User: A phenylalanine sits on a loop of my target, a bacterial ABC transporter ATPase, beside a helix bearing both oily and charged side chains. I have a 63-residue minibinder for that site.

Target sequence: MNVDTENTTPAFTFDMAAHLPEDFSGSSKVWVYQADRIFTVSEALELEKVFEDFINSWKSHGEPVKGFAGLFFGRFIILMADETETKVGGCSTDSSVAMIREIQKRYNTNLLNRQDLAFFIKGKPEVIPMQQLPYAVQHRFVQPSTLYFNNSITTKKDLLENWVVPAENSWLKRYFV

Starting binder: MSLTLQKLHEKFKNVDSFDEKLEVIRSFSKEQQKYIFRKLALITAGDPEAQKIVEELKKDLEK

Predicted complex (target, then binder):
């Protein structure tokens, strides 16, 4: 007999397109960096300036990159480049990684750990180490309908369509037998 | 970056309480408040203080 809270996850109705630049092609390249903690409001506001400064100076082979950077749900830094006119190369990729490392140092956070899985739980993106996922499923902290942040997407189109999905509609479905 | 968020950040440095922060937001135009609401709701997910501010701002904007 289950006497705990309702086994519900609200349907995800977030309009991702409203928070991305409209004039970027669907094939625009995307990088998702997941922080190991949620940024405070003050930190989030500071990051907006960091992103603006980076994007305004972002270049590939001397040419400006058509770029976007933003913080999402207090945990995810999303970087995007529209490659219609200027391709992102090694040097421009290095400068974006340098920005990420500067943010890590300034805010004492890890943005490069790929072992933590993020889920939308009680209105926020909570992380669970991959090795703890079976325990989390067994104890119903994660359920098949729980929204999962699939950070493996690489284009604007995929970000819009496939980033936040029910866990059962991802590679995690094998954990819900 | 929105100049609105830069101004919000500068004003937030000078206040600490929930009521003071809410009054700072209320000093912006209604269109700026709608933008602030959308942005804070997005970037502060799960922060209890931020959620309280977002909830009060939502009530103001629904009038």
């Amino acid at each position: 007999m289950n006497v705990d809270t309702e086994n519900t996850t609200p349907a995800f109705t977030f309009d991702m397109a409203a928070h991305l630049p409209e004039d970027f092609s669907g094939s625009s390249k995307v990088w998702v960096y997941q922080a190991d903690r949620i940024f405070t409001v003050s930190e989030a506001l500071e990051l907006e300036k960091v992103f603006e400064d980076f994007i305004n100076s972002w270049k590939s082979h001397g040419e400006p990159v058509k770029g976007f950077a933003g913080l999402f749900f207090g945990r995810f830094i999303i970087l995007m480049a529209d490659e219609t006119e200027t391709k992102v190369g090694g040097c421009s990729t290095d400068s974006s990684v340098a920005m990420i490392r500067e943010i890590q140092k300034r805010y004492n956070t890890n943005l490069l750990n790929r072992q933590d899985l993020a889920f939308f739980i009680k209105g926020k993106p909570e992380v669970i180490p991959m090795q703890q996922l079976p325990y989390a499923v067994q104890h119903r902290f994660v359920q098949p309908s729980t929204l999962y942040f699939n950070n493996s997407i690489t284009t604007k189109k995929d970000l819009l369509e496939n980033w936040v999905v029910p866990a059962e509609n991802s590679w995690l479905k094998r954990y819900f037998v | 970056m929105s100049l609105t968020l830069q101004k919000l950040h500068e004003k937030f440095k000078n206040v600490d309480s929930f009521d003071e922060k809410l009054e700072v937001i209320r000093s912006f135009s209604k269109e700026q408040q709608k933008y602030i609401f959308r942005k804070l709701a997005l970037i502060t997910a799960g922060d209890p203080e931020a959620q309280k501010i977002v909830e009060e701002l939502k009530k103001d904007l629904e009038k």

How does it sit there?

Expert: The binder's first helix lies along the target helix spanning V41 to E52. Its third helix and the following loop reach the target's F14, H19 and L71 to G74, including that phenylalanine, F73. All structures and binding effects here are computed, not measured. Each round is compared with the working design, the best binder so far.

User: If we swap R38->M into the binder, does it hold the target any differently?

Expert: Not really; predicted binding is about the same. R38, in the third helix, hydrogen-bonds to the backbone of the target's A18, which methionine's side chain cannot do. The variant's placement is uncertain, so the bond is only tentatively dispensable. R38 stays.

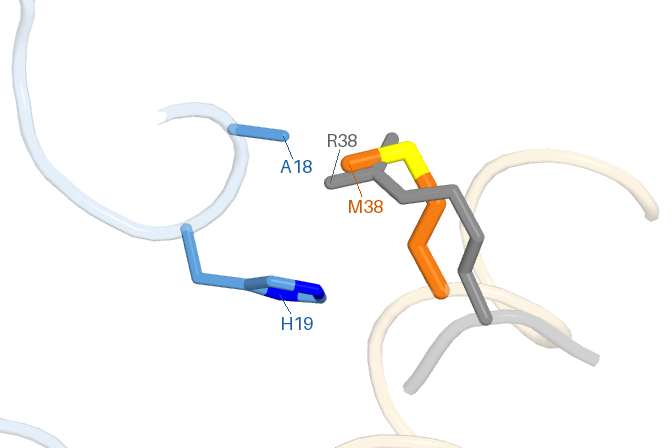
R38->M near the target's A18 and H19, with the old side chain gray, the new one orange and target residues blue. Throughout, dashed lines are the polar contacts of just the one model drawn; some don't hold up in repeat predictions, and the text doesn't count them.

User: Should I prioritize A50->M when choosing binders to make?

Expert: Yes, predicted binding rises. Alanine in the fourth helix only grazes the target's V41, whereas methionine rests against it. The longer, flexible side chain probably buries more of that hydrophobic surface. M50 joins the working design.

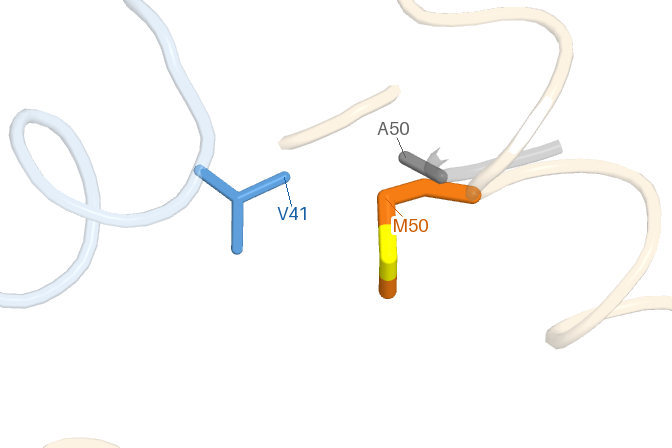
A50->M beside the target's V41.

User: What does D47->F do to affinity?

Expert: It reduces predicted affinity sharply. The loop aspartate just brushes the target's V41, while phenylalanine meets I38, T40 and V41. Meanwhile, the binder's F12 and T44 lose V41, and its I43 loses L71. The ring may crowd its neighbors or disturb the loop, so D47 stays.

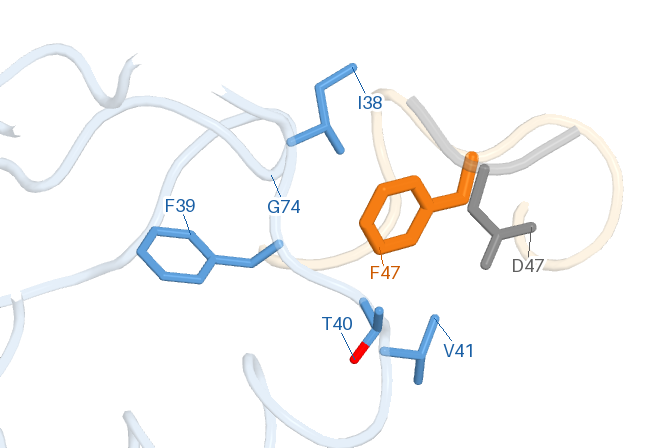
D47->F with the target's I38 to V41 and G74.

User: What's the binding verdict on A45->E?

Expert: Unfavorable: weaker binding is predicted. Both side chains touch the target's F73 from the binder's loop, so the contacts show no difference. Plausibly, a carboxylate pays to shed water beside an aromatic ring and gets little back. The mutation is dropped.

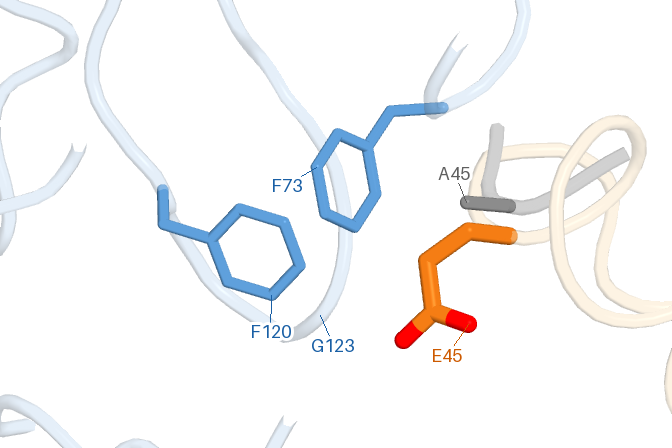
A45->E near the target's F73, F120 and G123.

User: Does Q6->H change the binder's hold?

Expert: Not appreciably, in the prediction. Q6, in the first helix, only skims the target's K49 and E52, and histidine makes no lasting contact. There seems little to lose here at this stage, and Q6 remains.

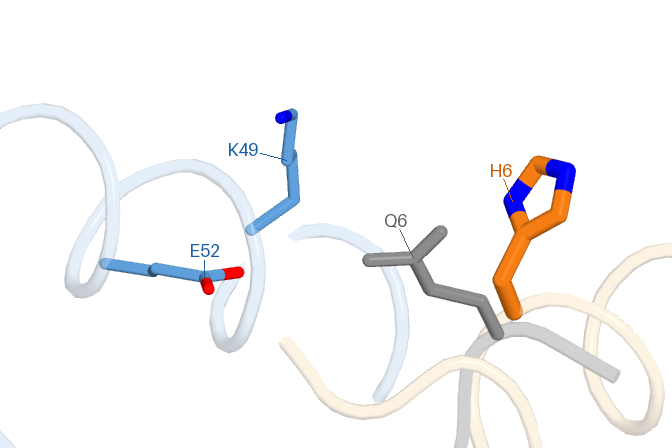
Q6->H opposite the target's K49 and E52.

User: Does F12->Y deserve priority?

Expert: No, predicted binding falls. Either ring leans from the first helix against the target's V41, so the contacts don't explain the drop. Tyrosine's added hydroxyl may be awkward in nonpolar surroundings. We keep F12.

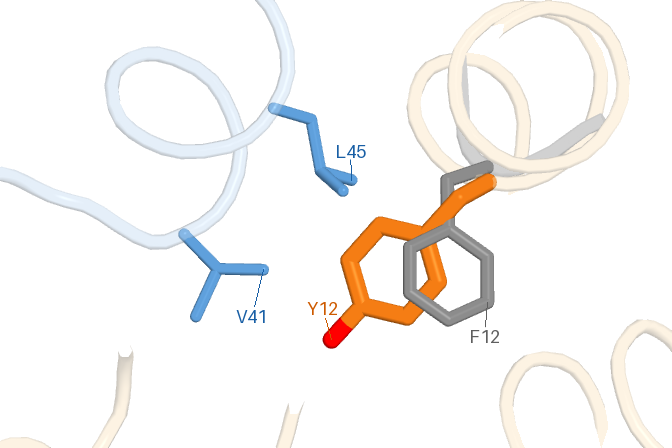
F12->Y with the target's V41 and L45.

User: How does M50->R affect affinity?

Expert: It leaves predicted affinity about where it is. Arginine trades methionine's contact with the target's V41 for a hydrogen bond to the F39 backbone. Elsewhere, the binder's S2, Q6 and A45 gain the target's E52, K49 and F14, respectively, while its F12 and T44 lose V41 and its I43 loses L71. Gains and losses seem to cancel, and M50 stays.

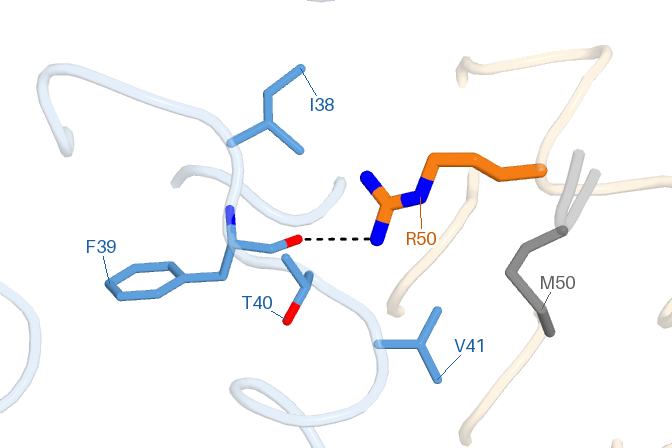
M50->R beside the target's I38 to V41.

User: And the verdict on F12->A?

Expert: Unfavorable, with weaker computed binding. Phenylalanine reaches the target's V41, but alanine is too short for any steady contact. Together with the tyrosine result, this suggests a preference for a large, wholly nonpolar side chain. F12 is retained.

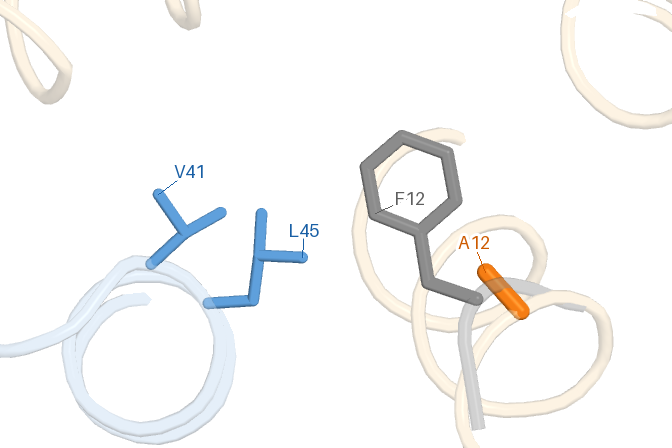
F12->A near the target's V41 and L45.

User: With T44->F swapped in, is the hold any different?

Expert: Yes, the binder is predicted to lose some hold. Threonine and phenylalanine both contact the target's V41 from the loop, leaving the cause unclear. A compact residue may simply fit this bend better. T44 stays.

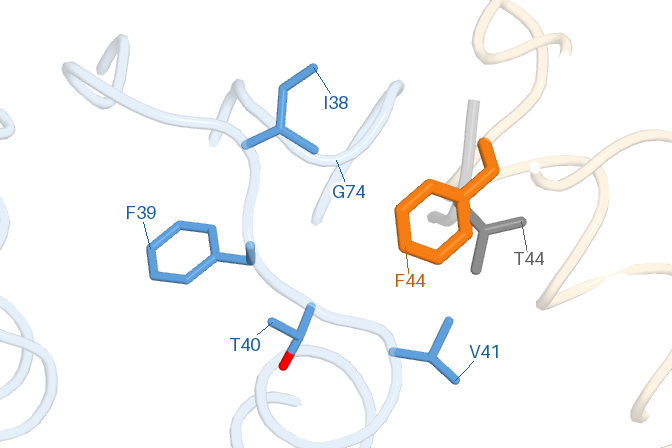
T44->F with the target's I38 to V41 and G74.

User: Should A45->F go high on my list?

Expert: Yes, predicted binding rises greatly. Alanine touches only the target's F73, whereas phenylalanine also reaches F120, K124 and P125. Aromatic rings, proline and the hydrocarbon stem of lysine are all good partners for a ring, which would also explain why glutamate fares poorly.

The binder's L42 gains a backbone hydrogen bond to the target's G74, and its I43 gains the target's L45, although F12 loses V41. F45 joins M50 in the working design.

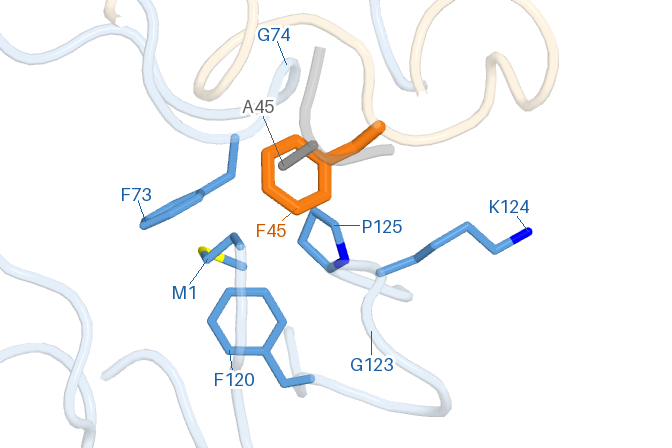
A45->F among the target's M1, F73, G74, F120 and G123 to P125.

User: What happens to affinity with D47->Q?

Expert: Predicted affinity drops steeply. In the working design, D47 now rests against the target's V41. Glutamine only skims I38 through V41, though the binder's F12 regains V41. Since phenylalanine also fares badly, aspartate's short, charged side chain may help shape the loop. D47 is kept.

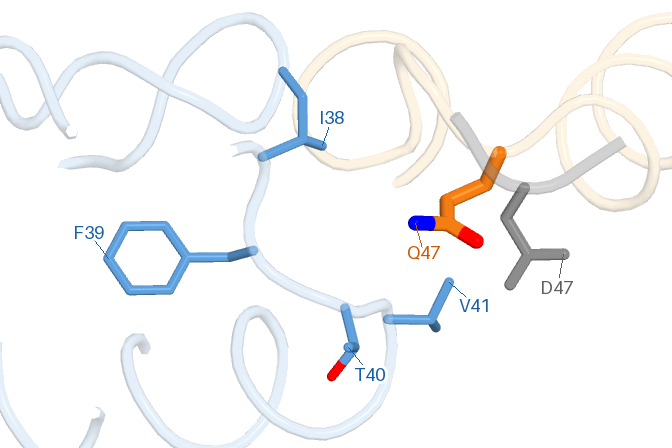
D47->Q alongside the target's I38 to V41.

User: What's the verdict on I43->M?

Expert: Strongly unfavorable in the prediction. From the third helix, isoleucine nestles against the target's A44, L45 and L71. Methionine keeps A44 and L45 and adds E48 and a backbone hydrogen bond to G74, but loses L71, while the binder's D47 slips off V41. The branched shape probably fills this hydrophobic hollow better, so I43 stays.

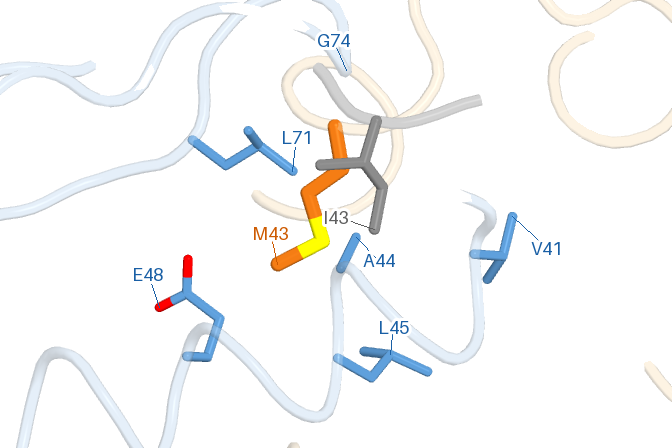
I43->M with the target's V41, A44, L45, E48, L71 and G74.

User: Does the binder hold on differently with K39->H?

Expert: Yes, its predicted hold is far weaker. K39, in the third helix, forms a salt bridge with the target's E48. Histidine is shorter and mostly uncharged, so losing that pairing is a likely cause, though the variant cannot be placed reliably enough to tell. K39 remains.

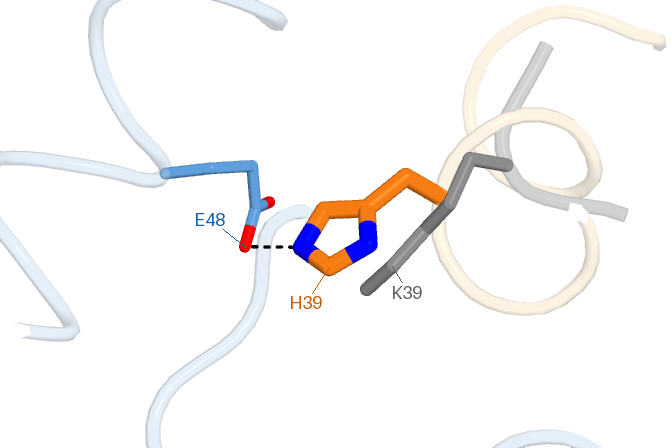
K39->H facing the target's E48.

User: Is F45->N one to prioritize?

Expert: No, predicted binding falls a long way. Asparagine keeps the target's K124 and P125 but gives up F73 and F120, and the binder's L42 loses its backbone bond to G74. A small polar amide seems a poor substitute for a ring among aromatic neighbors. We keep F45.

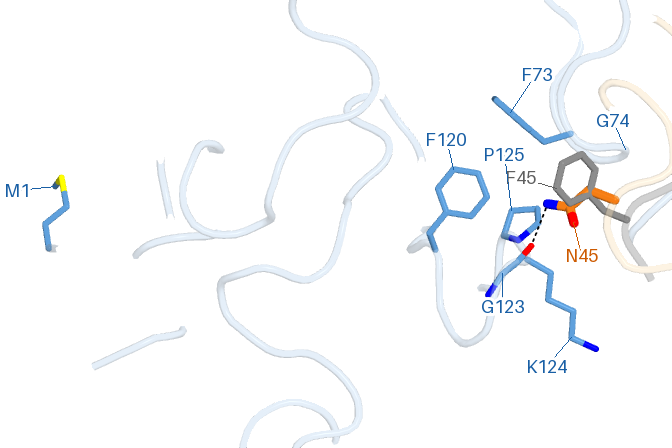
F45->N among the target's M1, F73, G74, F120 and G123 to P125.

User: What does M50->H do to affinity?

Expert: It greatly reduces computed affinity. Histidine still touches the target's V41, as methionine does, but the binder's F45 loses the target's P125. Arginine is tolerated in an earlier working design, so polarity alone is an unlikely explanation; length and flexibility may matter more. M50 stays.

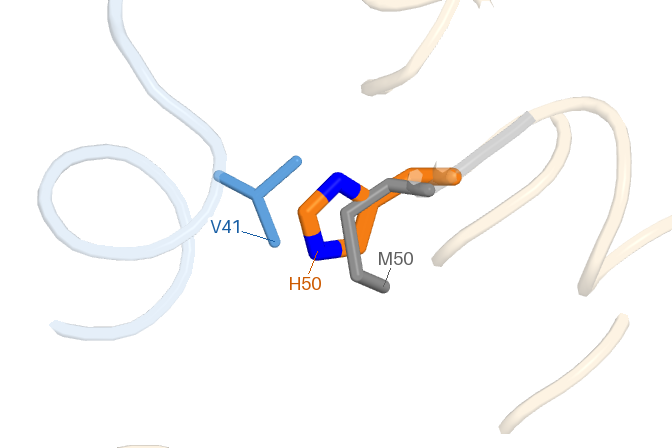
M50->H next to the target's V41.

User: What's the binding verdict on H9->N?

Expert: Favorable: stronger binding is predicted. H9, in the first helix, hydrogen-bonds to the target's S42 and touches S42, L45 and E46. Asparagine gives up E46, keeps the rest and adds a hydrogen bond to the S42 backbone. The binder's Q6 also gains a bond to the target's L45 backbone and contact with K49. The smaller amide may let the helices settle together. N9 enters the working design.

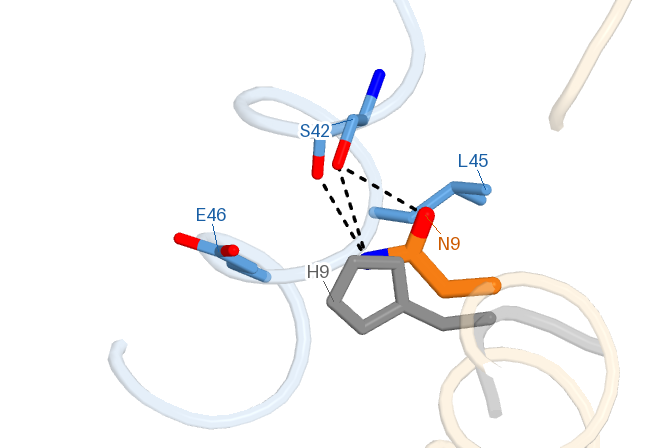
H9->N with the target's S42, L45 and E46.

User: If we swap in L5->I, does the hold change?

Expert: Yes, it is predicted to weaken greatly. Both isomers touch the target's L45 and E48, but with isoleucine the binder's Q6 loses L45 and K49, and N9 loses its bond to the S42 backbone. Branching close to the main chain may shift the first helix. L5 stays.

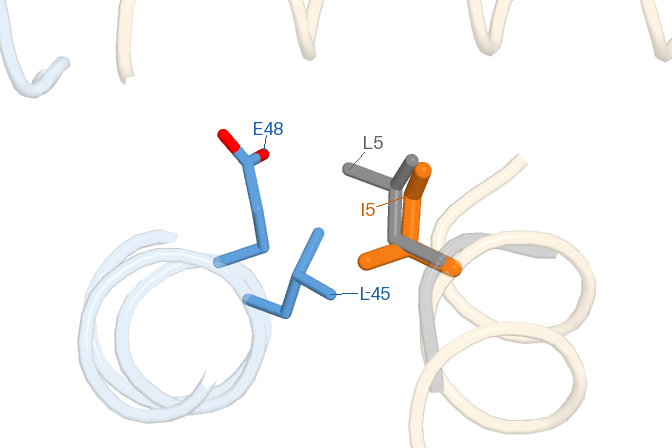
L5->I against the target's L45 and E48.

User: Should I prioritize L42->Y?

Expert: No, predicted binding falls sharply. Like leucine, tyrosine in the third helix contacts the target's F14, H19 and F72 and keeps a backbone bond to F73. But the G74 bond passes to the binder's I43, which loses the target's L45, and the binder's F45 loses K124 and P125. The larger ring probably pushes this segment out of position. L42 is kept.

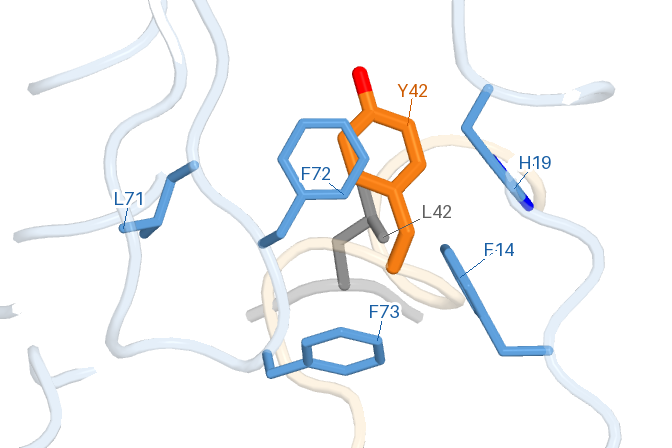
L42->Y among the target's F14, H19 and L71 to F73.

User: Which design comes out best overall?

Expert: The one with H9->N + A45->F + A50->M. It is predicted to bind far better than the starting binder, and its interface is modelled with confidence.

Final binder: MSLTLQKLNEKFKNVDSFDEKLEVIRSFSKEQQKYIFRKLALITFGDPEMQKIVEELKKDLEK

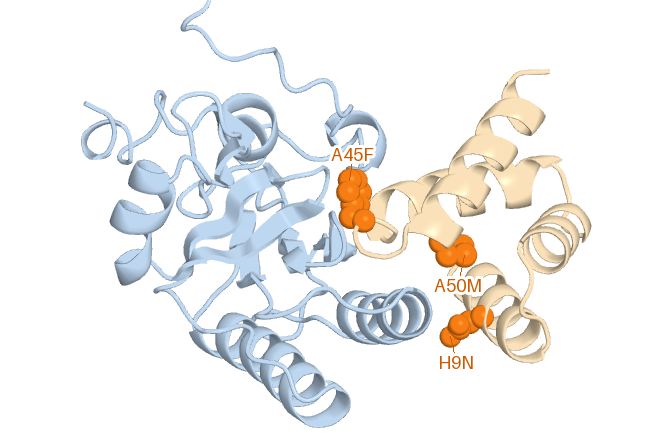
The whole final complex, with the target pale blue, the binder pale orange and side chains that differ from the start as orange spheres.

User: So what does this target want from a binder?

Expert: The predictions favor a hydrophobic center with well-placed polar partners. Binder position 45 wants an aromatic ring against the target's F73, F120, K124 and P125. Position 42 suits leucine against F14, H19 and F72, with backbone bonds to F73 and G74, and position 43 suits isoleucine against A44, L45 and L71.

Along the target's helix, they favor leucine at binder position 5 for L45, asparagine at 9 for S42, lysine at 39 for E48, and a long, flexible side chain at 50 near V41, preferably methionine. F12, T44 and D47 are best retained, while positions 6 and, less certainly, 38 look more tolerant.

The predictions disfavor glutamate or asparagine at binder position 45, added bulk at 42, 44 or 47, and histidine at 39 or 50. Even conservative swaps at 5, 12 and 43 weaken predicted binding, so shape appears to matter here as much as hydrophobicity.